Design review of a minibinder against a Mycobacterium kyorinense protein kinase family protein

The surface covered by the binder comprised one face of a helix, a short strand and the neighbouring loops of the target, a protein kinase family protein from Mycobacterium kyorinense. The binder was a 67-residue minibinder that laid two helices across this patch.

Target sequence: MPAIPAQFFIDLTTVGGVSRTPAEFQHLLNHVSVLSARGVKLDDVQRYSLLREVASALAFLHKHGVCVGDISPKNLLFSLTPHEAVYFIDCDAMRINAVSALPQMETPGWDSPSGEERATIYTDSYKLGLLALRLLAGDHDTKNPHHIPATATDLLRQIITDTLTNQPHQRPLPEAWTYVLGHAIEHAQHQTKMGAANTPPTSVAL

Starting binder sequence: SEEGETYTEEEYRRKPRELLRLINRPIAIPSVGKSPAQEALLEEIARQIDAVLEQLERMYRAALRQR

The predicted pose of the binder on its target:
Amino acid sequence: MPAIPAQFFIDLTTVGGVSRTPAEFQHLLNHVSVLSARGVKLDDVQRYSLLREVASALAFLHKHGVCVGDISPKNLLFSLTPHEAVYFIDCDAMRINAVSALPQMETPGWDSPSGEERATIYTDSYKLGLLALRLLAGDHDTKNPHHIPATATDLLRQIITDTLTNQPHQRPLPEAWTYVLGHAIEHAQHQTKMGAANTPPTSVAL
Amino acid sequence: SEEGETYTEEEYRRKPRELLRLINRPIAIPSVGKSPAQEALLEEIARQIDAVLEQLERMYRAALRQR
């Protein structure tokens, strides 16, 4: 196995103190109180940025005939410094131009929809939807799009819902996700600027 | 010239790891704000990925023929 770059390790506060560990996405799927207790600081712009990096990676791989297959929070690493980045640590379930030498195994709780062929662009897209939902909800197991925070844009809420409920041929693909997440990032950054701009101006018209 | 090729157990283990290393290089570069030099690097990495994928496809088809 190739060495994992140092940027994809994080310090977690545990019972035994602070531990340096691979930065698996599973550490981000917790309620905010757990994140805080473990010393993980994560805001929604960072969540959207990480999801955009996953979507961009999937769009790139699919263009080259590669389907990942076993997308799960233990098979993806993240980095927040110097910028949001993602890293794949396992290629065993990958399908290359519809060919695989290994069985299409899936992580429990991150299964493809019933009746779908595993390791396709459609099942990769579905699991991106699960990742987005669970990351934004702070929950390892939810399938309920109503758990998405109210601060999410209507477009982001819609693409998550469509990804998780549509038949494969109507499921949004990772490239569409990159645009919707870019919009969500811009919207969140604009809301921050609007908050600052709402400081009342000093009146001189008296 | 790919017909009749056979591969060792070590080659079947090593080549997918080579792919993993290559695919993680472009993913580690941010999706926005790329310089022209980073874009040129990504194109070169993409050519290397295509070459490895071609080799892997041949290897996997050879494995299927030997079942």
């Amino acid at each position: 196995m190739p060495a994992i770059p140092a940027q994809f390790f994080i310090d977690l506060t545990t019972v035994g103190g602070v531990s340096r560990t691979p930065a698996e996405f599973q550490h981000l799927l917790n309620h905010v109180s757990v994140l805080s207790a473990r010393g993980v600081k994560l805001d929604d712009v960072q969540r959207y940025s990480l999801l955009r990096e996953v979507a961009s990676a999937l769009a790139f791989l699919h263009k080259h005939g590669v389907c990942v297959g076993d997308i799960s929070p233990k098979n993806l690493l993240f980095s927040l410094t110097p910028h949001e980045a993602v890293y794949f640590i396992d290629c065993d379930a990958m399908r290359i131009n519809a060919v695989s030498a290994l069985p299409q195994m899936e992580t429990p709780g991150w299964d493809s929809p019933s009746g779908e062929e595993r390791a396709t662009i459609y099942t990769d897209s579905y699991k991106l939807g699960l990742l987005a939902l669970r990351l934004l909800a702070g929950d390892h197991d939810t399938k309920n799009p109503h758990h998405i925070p109210a601060t999410a844009t209507d477009l982001l809420r819609q693409i998550i819902t469509d990804t998780l409920t549509n038949q494969p041929h109507q499921r949004p693909l990772p490239e569409a996700w990159t645009y919707v997440l870019g919009h969500a990032i811009e919207h969140a950054q604009h809301q921050t600027k609007m908050g600052a701009a709402n400081t009342p101006p000093t009146s001189v018209a008296l | 010239s790919e017909e009749g090729e056979t591969y060792t157990e070590e080659e079947y283990r090593r080549k997918p790891r080579e792919l993993l290393r290559l695919i993680n290089r472009p993913i580690a570069i941010p999706s926005v704000g790329k310089s022209p030099a980073q874009e040129a690097l990504l194109e070169e990495i993409a050519r290397q990925i295509d070459a490895v994928l071609e080799q892997l496809e041949r290897m996997y088809r050879a494995a299927l023929r030997q079942r």

All complexes were modeled, and all binding outcomes were predicted from them rather than measured. Each step made one mutation in the baseline, meaning the best design up to that point.

Step 1. The L20F variant showed no predicted gain or loss in binding, and the baseline stood. In the binder's first helix, L20 had packed against target F88, I89 and C91. Phenylalanine gave up I89 and added target V68, D90 and M94, while binder P16 also reached M94. The site appeared to have room for a ring without rewarding it.

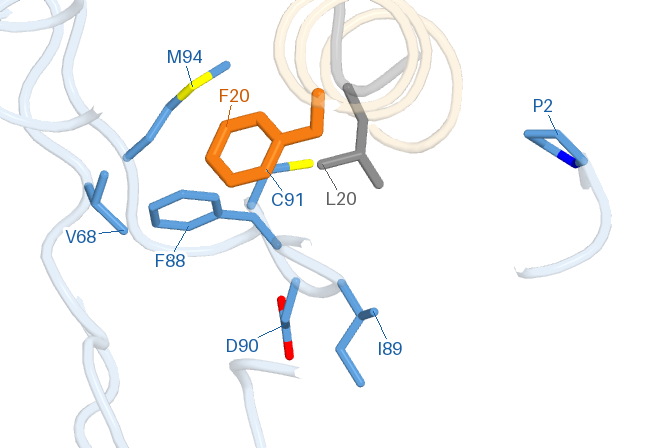
L20F is shown near target F88, I89, C91 and M94, with the old side chain gray, the new one orange and target residues blue. These views use one predicted model apiece and draw its polar contacts as dashes; the text follows the consensus of the predictions, so the two can differ.

Step 2. Once L56I was made, the binder was predicted to grip the target more loosely than the baseline did, so leucine stayed. L56, in the second helix, had rested on target loop residue I96. The variant could not be placed reliably, leaving its contacts unknown. Isoleucine branches closer to the backbone, which may have suited the helix or the packing less well.

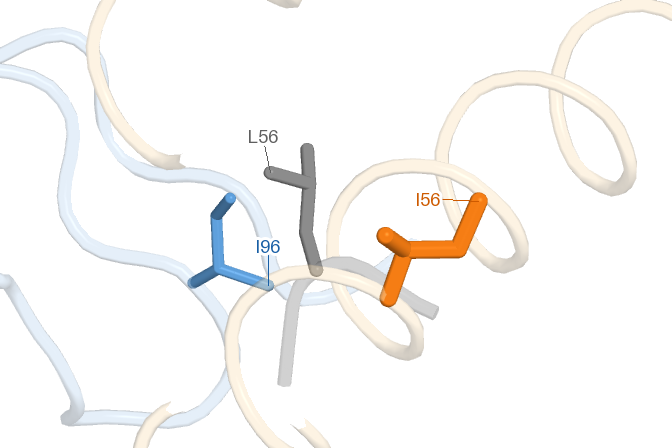
L56I is shown beside target I96, with the variant laid onto the earlier design's pose.

Step 3. The predicted effect of Y60G on binding, judged against the baseline, was a reduction, and the mutation was dropped. From the second helix, Y60 had lain across target I96, V99, S100 and A101. The glycine variant gave no dependable bound arrangement. Removing the ring probably cost that broad loop contact, and glycine may also have loosened the helix.

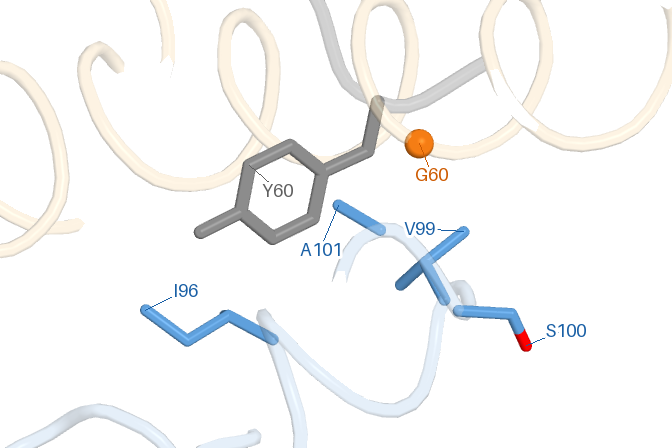
Y60G is shown with target I96, V99, S100 and A101.

Step 4. The I27L variant was a keeper, predicted to bind far better, and became the baseline. In the first helix, I27 had touched target strand residues V86 and F88. Leucine held both and extended to A57 on the target helix, while binder I23 gained target F88. Moving the branch outward along the side chain seemingly let it fill the space between strand and helix.

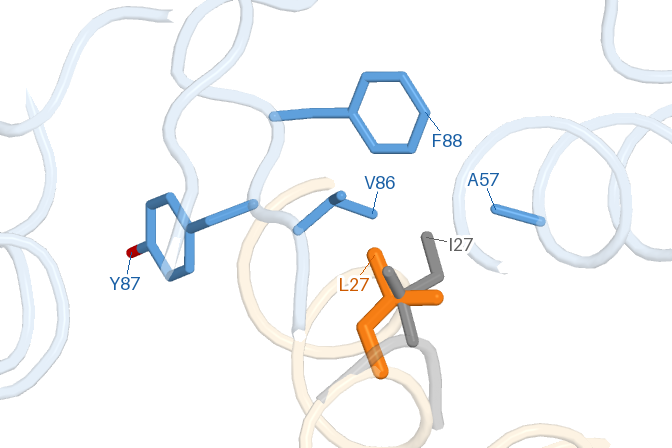
I27L is shown with target A57, V86, Y87 and F88.

Step 5. With L27V in place, the modeled grip was far looser than the baseline's, and leucine was retained. Valine lost target A57, V86 and F88 and met target F8 instead, while binder R21 picked up target P2. The shorter side chain probably could not bridge strand and helix, and the new contacts near the target's N-terminus suggested a shifted binder.

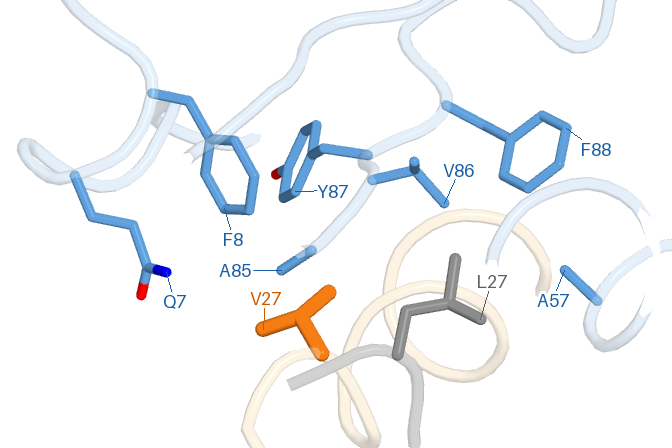
L27V is shown with target F8, A57, V86 and F88.

Step 6. The computed effect of L53V on binding was an improvement, and it was carried forward. L53, in the second helix, had contacted target H64, V66 and I96, whereas valine kept only I96. Binder L20 also lost target I89, and binder L64 lost target V99. These losses did not explain the gain, though a smaller side chain may have eased crowding.

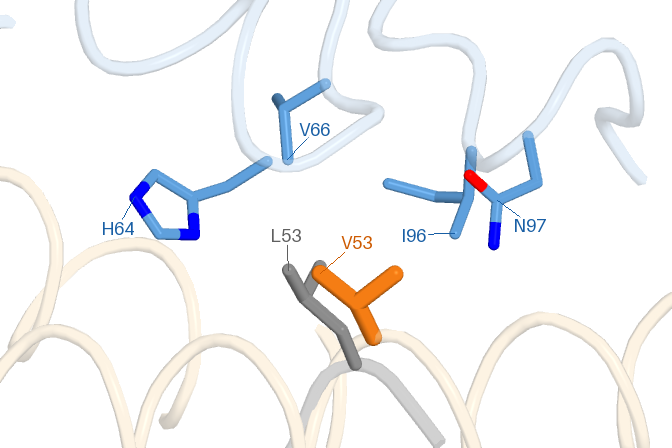
L53V is shown with target H64, V66, I96 and N97.

Step 7. The P16K variant was predicted to bind about as well as the baseline and was not adopted. Proline, in the first helix, had only grazed target C91. Lysine hydrogen-bonded to the backbone of target C91, D92 and M94 and lay against C91, M94 and L102. Binder E9 and Y12 also engaged that loop, but binder N24, E57 and Y60 lost packing with target F88, N97 and I96, respectively. The gains and losses may have cancelled.

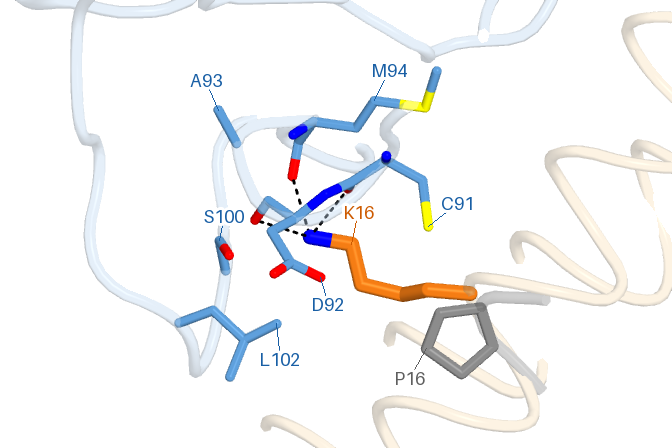
P16K is shown with target C91, D92, M94 and L102.

Step 8. Once P26A was made, the binder was expected to hold the target more tightly, and this variant became the baseline. Proline had scarcely reached target F60, whereas alanine settled against it, as did binder L42. Binder N24 lost its packing with target F88, and binder A28 its backbone hydrogen bond to target H83. Replacing a proline plausibly let the first helix run more regularly and sit better against the target's ring.

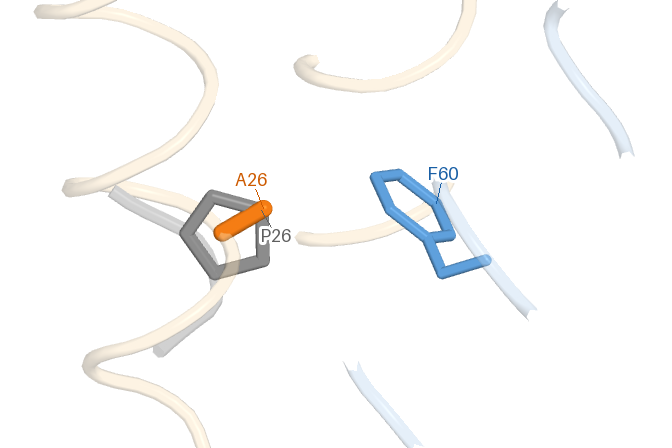
P26A is shown beside target F60.

Step 9. Judged against the baseline, I23L reduced predicted binding and was discarded. In the first helix, I23 had sat among target L61, F88 and M94, and leucine lost M94. Binder L19 gained target V66, while binder L20 lost target D90. The swap that helped at position 27 hurt here, suggesting that each hydrophobic site favored its own side-chain shape.

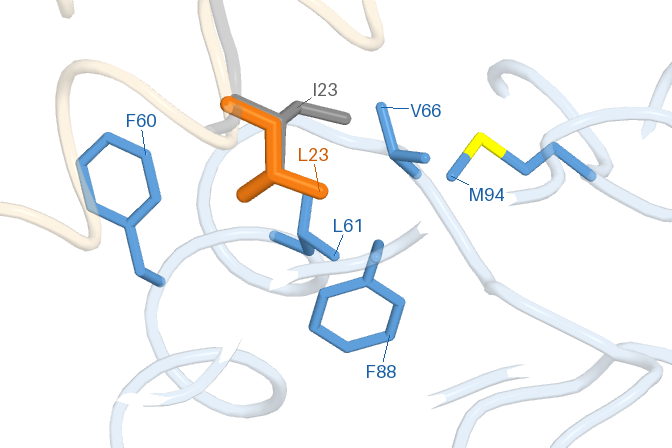
I23L is shown with target L61, V66, F88 and M94.

Step 10. The D50E variant brought neither gain nor loss in modeled binding, so aspartate stayed. D50, in the second helix, had hydrogen-bonded to target H64, while the longer glutamate simply leaned on it. The backbone of binder A28 regained its bond to target H83, which may have compensated.

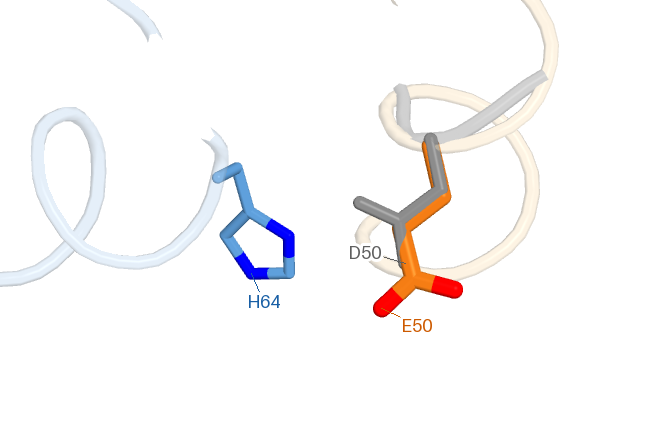
D50E is shown beside target H64.

Step 11. After N24L, the binder was predicted to grip far more loosely than the baseline, and the mutation was dropped. N24, in the first helix, had packed against target Y87 and hydrogen-bonded to the backbone of target F88. Leucine kept Y87 and added target P2 but could not form that bond. Binder L20 lost target F88, binder P30 lost target H83, and binder S31 lost its backbone bond to target E53. A bulky nonpolar group beside the strand's polar backbone may have unseated this stretch.

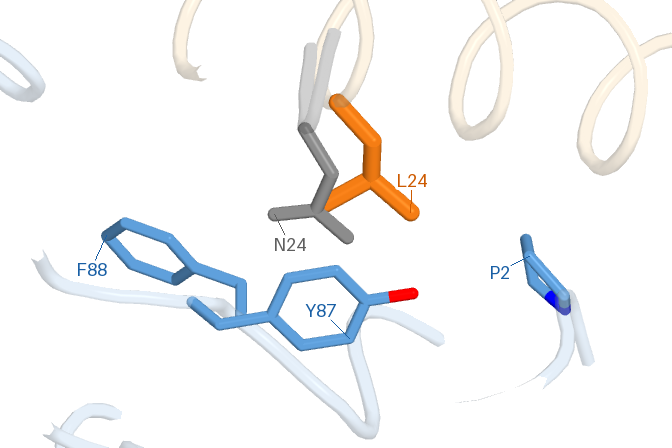
N24L is shown with target P2, Y87 and F88.

Step 12. The effect of R67Y on predicted binding was neutral, leaving the baseline unchanged. The binder's C-terminal arginine had hydrogen-bonded to the backbone of target A101, while tyrosine found no lasting contact. A bond from a presumably mobile chain end seemed to be worth little.

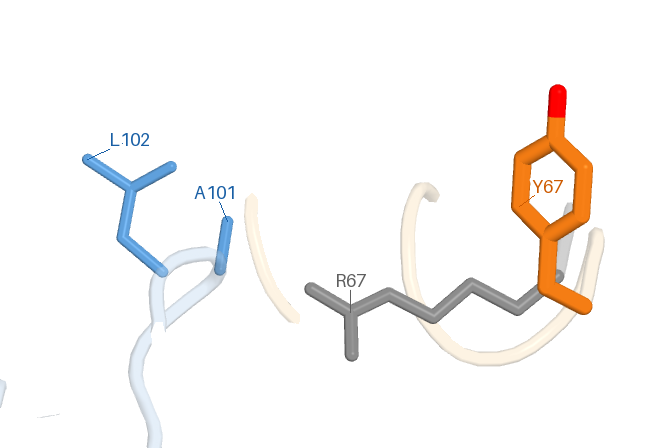
R67Y is shown with target A101 and L102.

Step 13. The L19F variant came out about level with the baseline in computed binding and was set aside. L19, in the first helix, had only brushed target V66 and I96. Phenylalanine packed against both and against target C91, and binder L20 regained target I89. As at position 20, the extra aromatic contact brought no evident benefit, and the contacts did not show why.

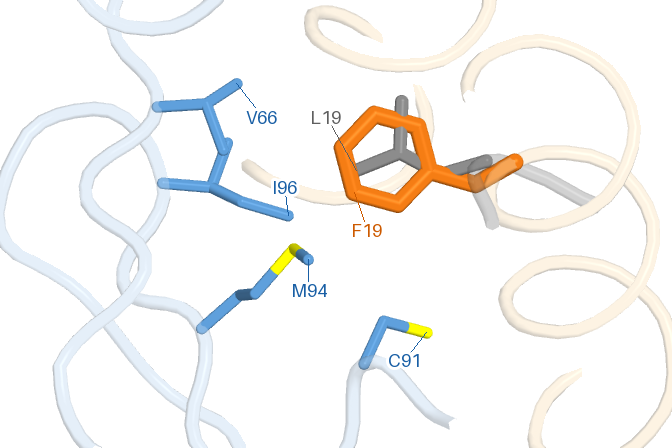
L19F is shown with target V66, C91, M94 and I96.

Step 14. Once N24S was made, the predicted grip was about as tight as the baseline's, and asparagine remained. Serine stayed against target Y87 without bonding to the backbone of target F88, and binder L20 lost target D90. That hydrogen bond therefore looked dispensable, and its loss alone was unlikely to explain step 11.

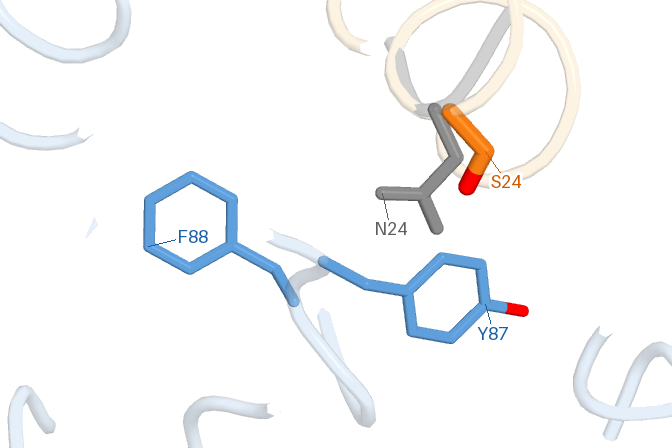
N24S is shown with target Y87 and F88.

Step 15. The modeled effect of N24V was a reduction in binding, and it was not kept. Like serine, valine retained target Y87 and lost the bond to target F88, while binder L20 lost target D90. The contacts thus did not separate the two outcomes. Taken together, the variants at position 24 suggested that a small polar side chain suited the strand's edge better than a nonpolar one.

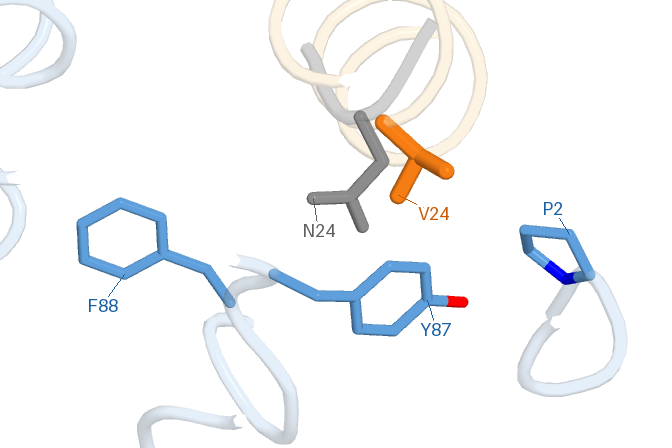
N24V is shown with target P2, Y87 and F88.

Step 16. The R61E variant gave no predicted gain or loss, and arginine stayed. Both side chains rested on target V99 from the second helix. The contact probably relied on their aliphatic stems, which would explain why reversing the charge mattered little.

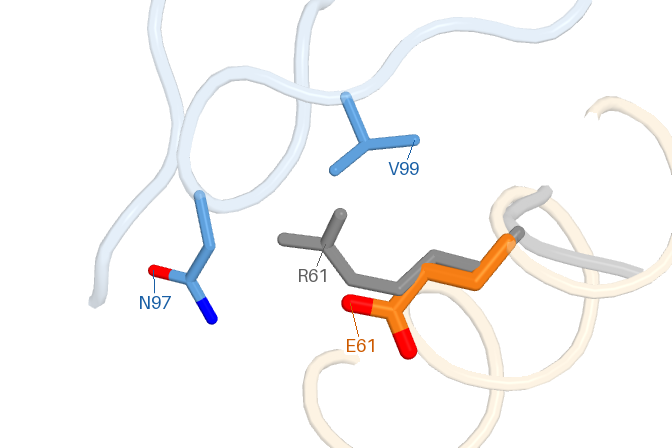
R61E is shown with target N97 and V99.

The best design overall was the baseline set in step 8, carrying P26A+I27L+L53V. It was predicted to bind far better than the starting design, and its interface was modeled with confidence.

Final binder sequence: SEEGETYTEEEYRRKPRELLRLINRALAIPSVGKSPAQEALLEEIARQIDAVVEQLERMYRAALRQR

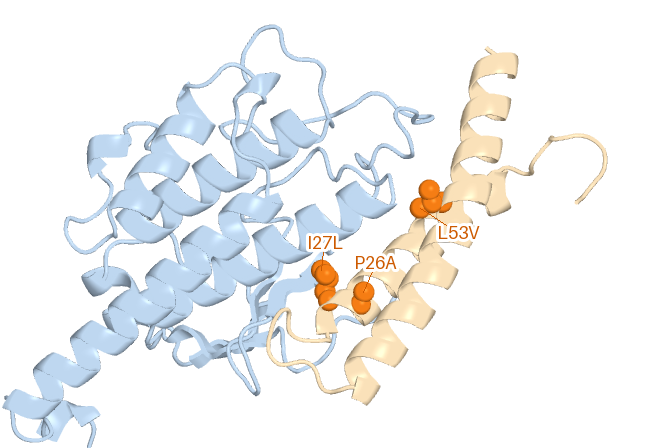
The whole final complex is shown with the target pale blue, the binder pale orange and the side chains of P26A+I27L+L53V as orange spheres.

The predictions favored closely fitted aliphatic side chains around target F88: leucine at binder position 27, reaching target A57, and isoleucine at 23, reaching target L61 and M94. Nearby, they favored alanine over proline at binder position 26, against target F60, and a small polar residue, asparagine or serine, at 24. On the binder's second helix, the preferred set was V53, L56 and Y60, all meeting target I96, with the tyrosine extending along the adjoining loop.

The choices to avoid, by the same predictions, were valine or isoleucine at binder position 27, leucine at 23 or 53, leucine or valine at 24, isoleucine at 56 and glycine at 60. The single alternatives tried at binder positions 16, 19, 20, 50, 61 and 67 made little difference, even where they added contacts. On this surface, predicted binding depended more on side-chain shape at the central positions than on added bulk or extra hydrogen bonds.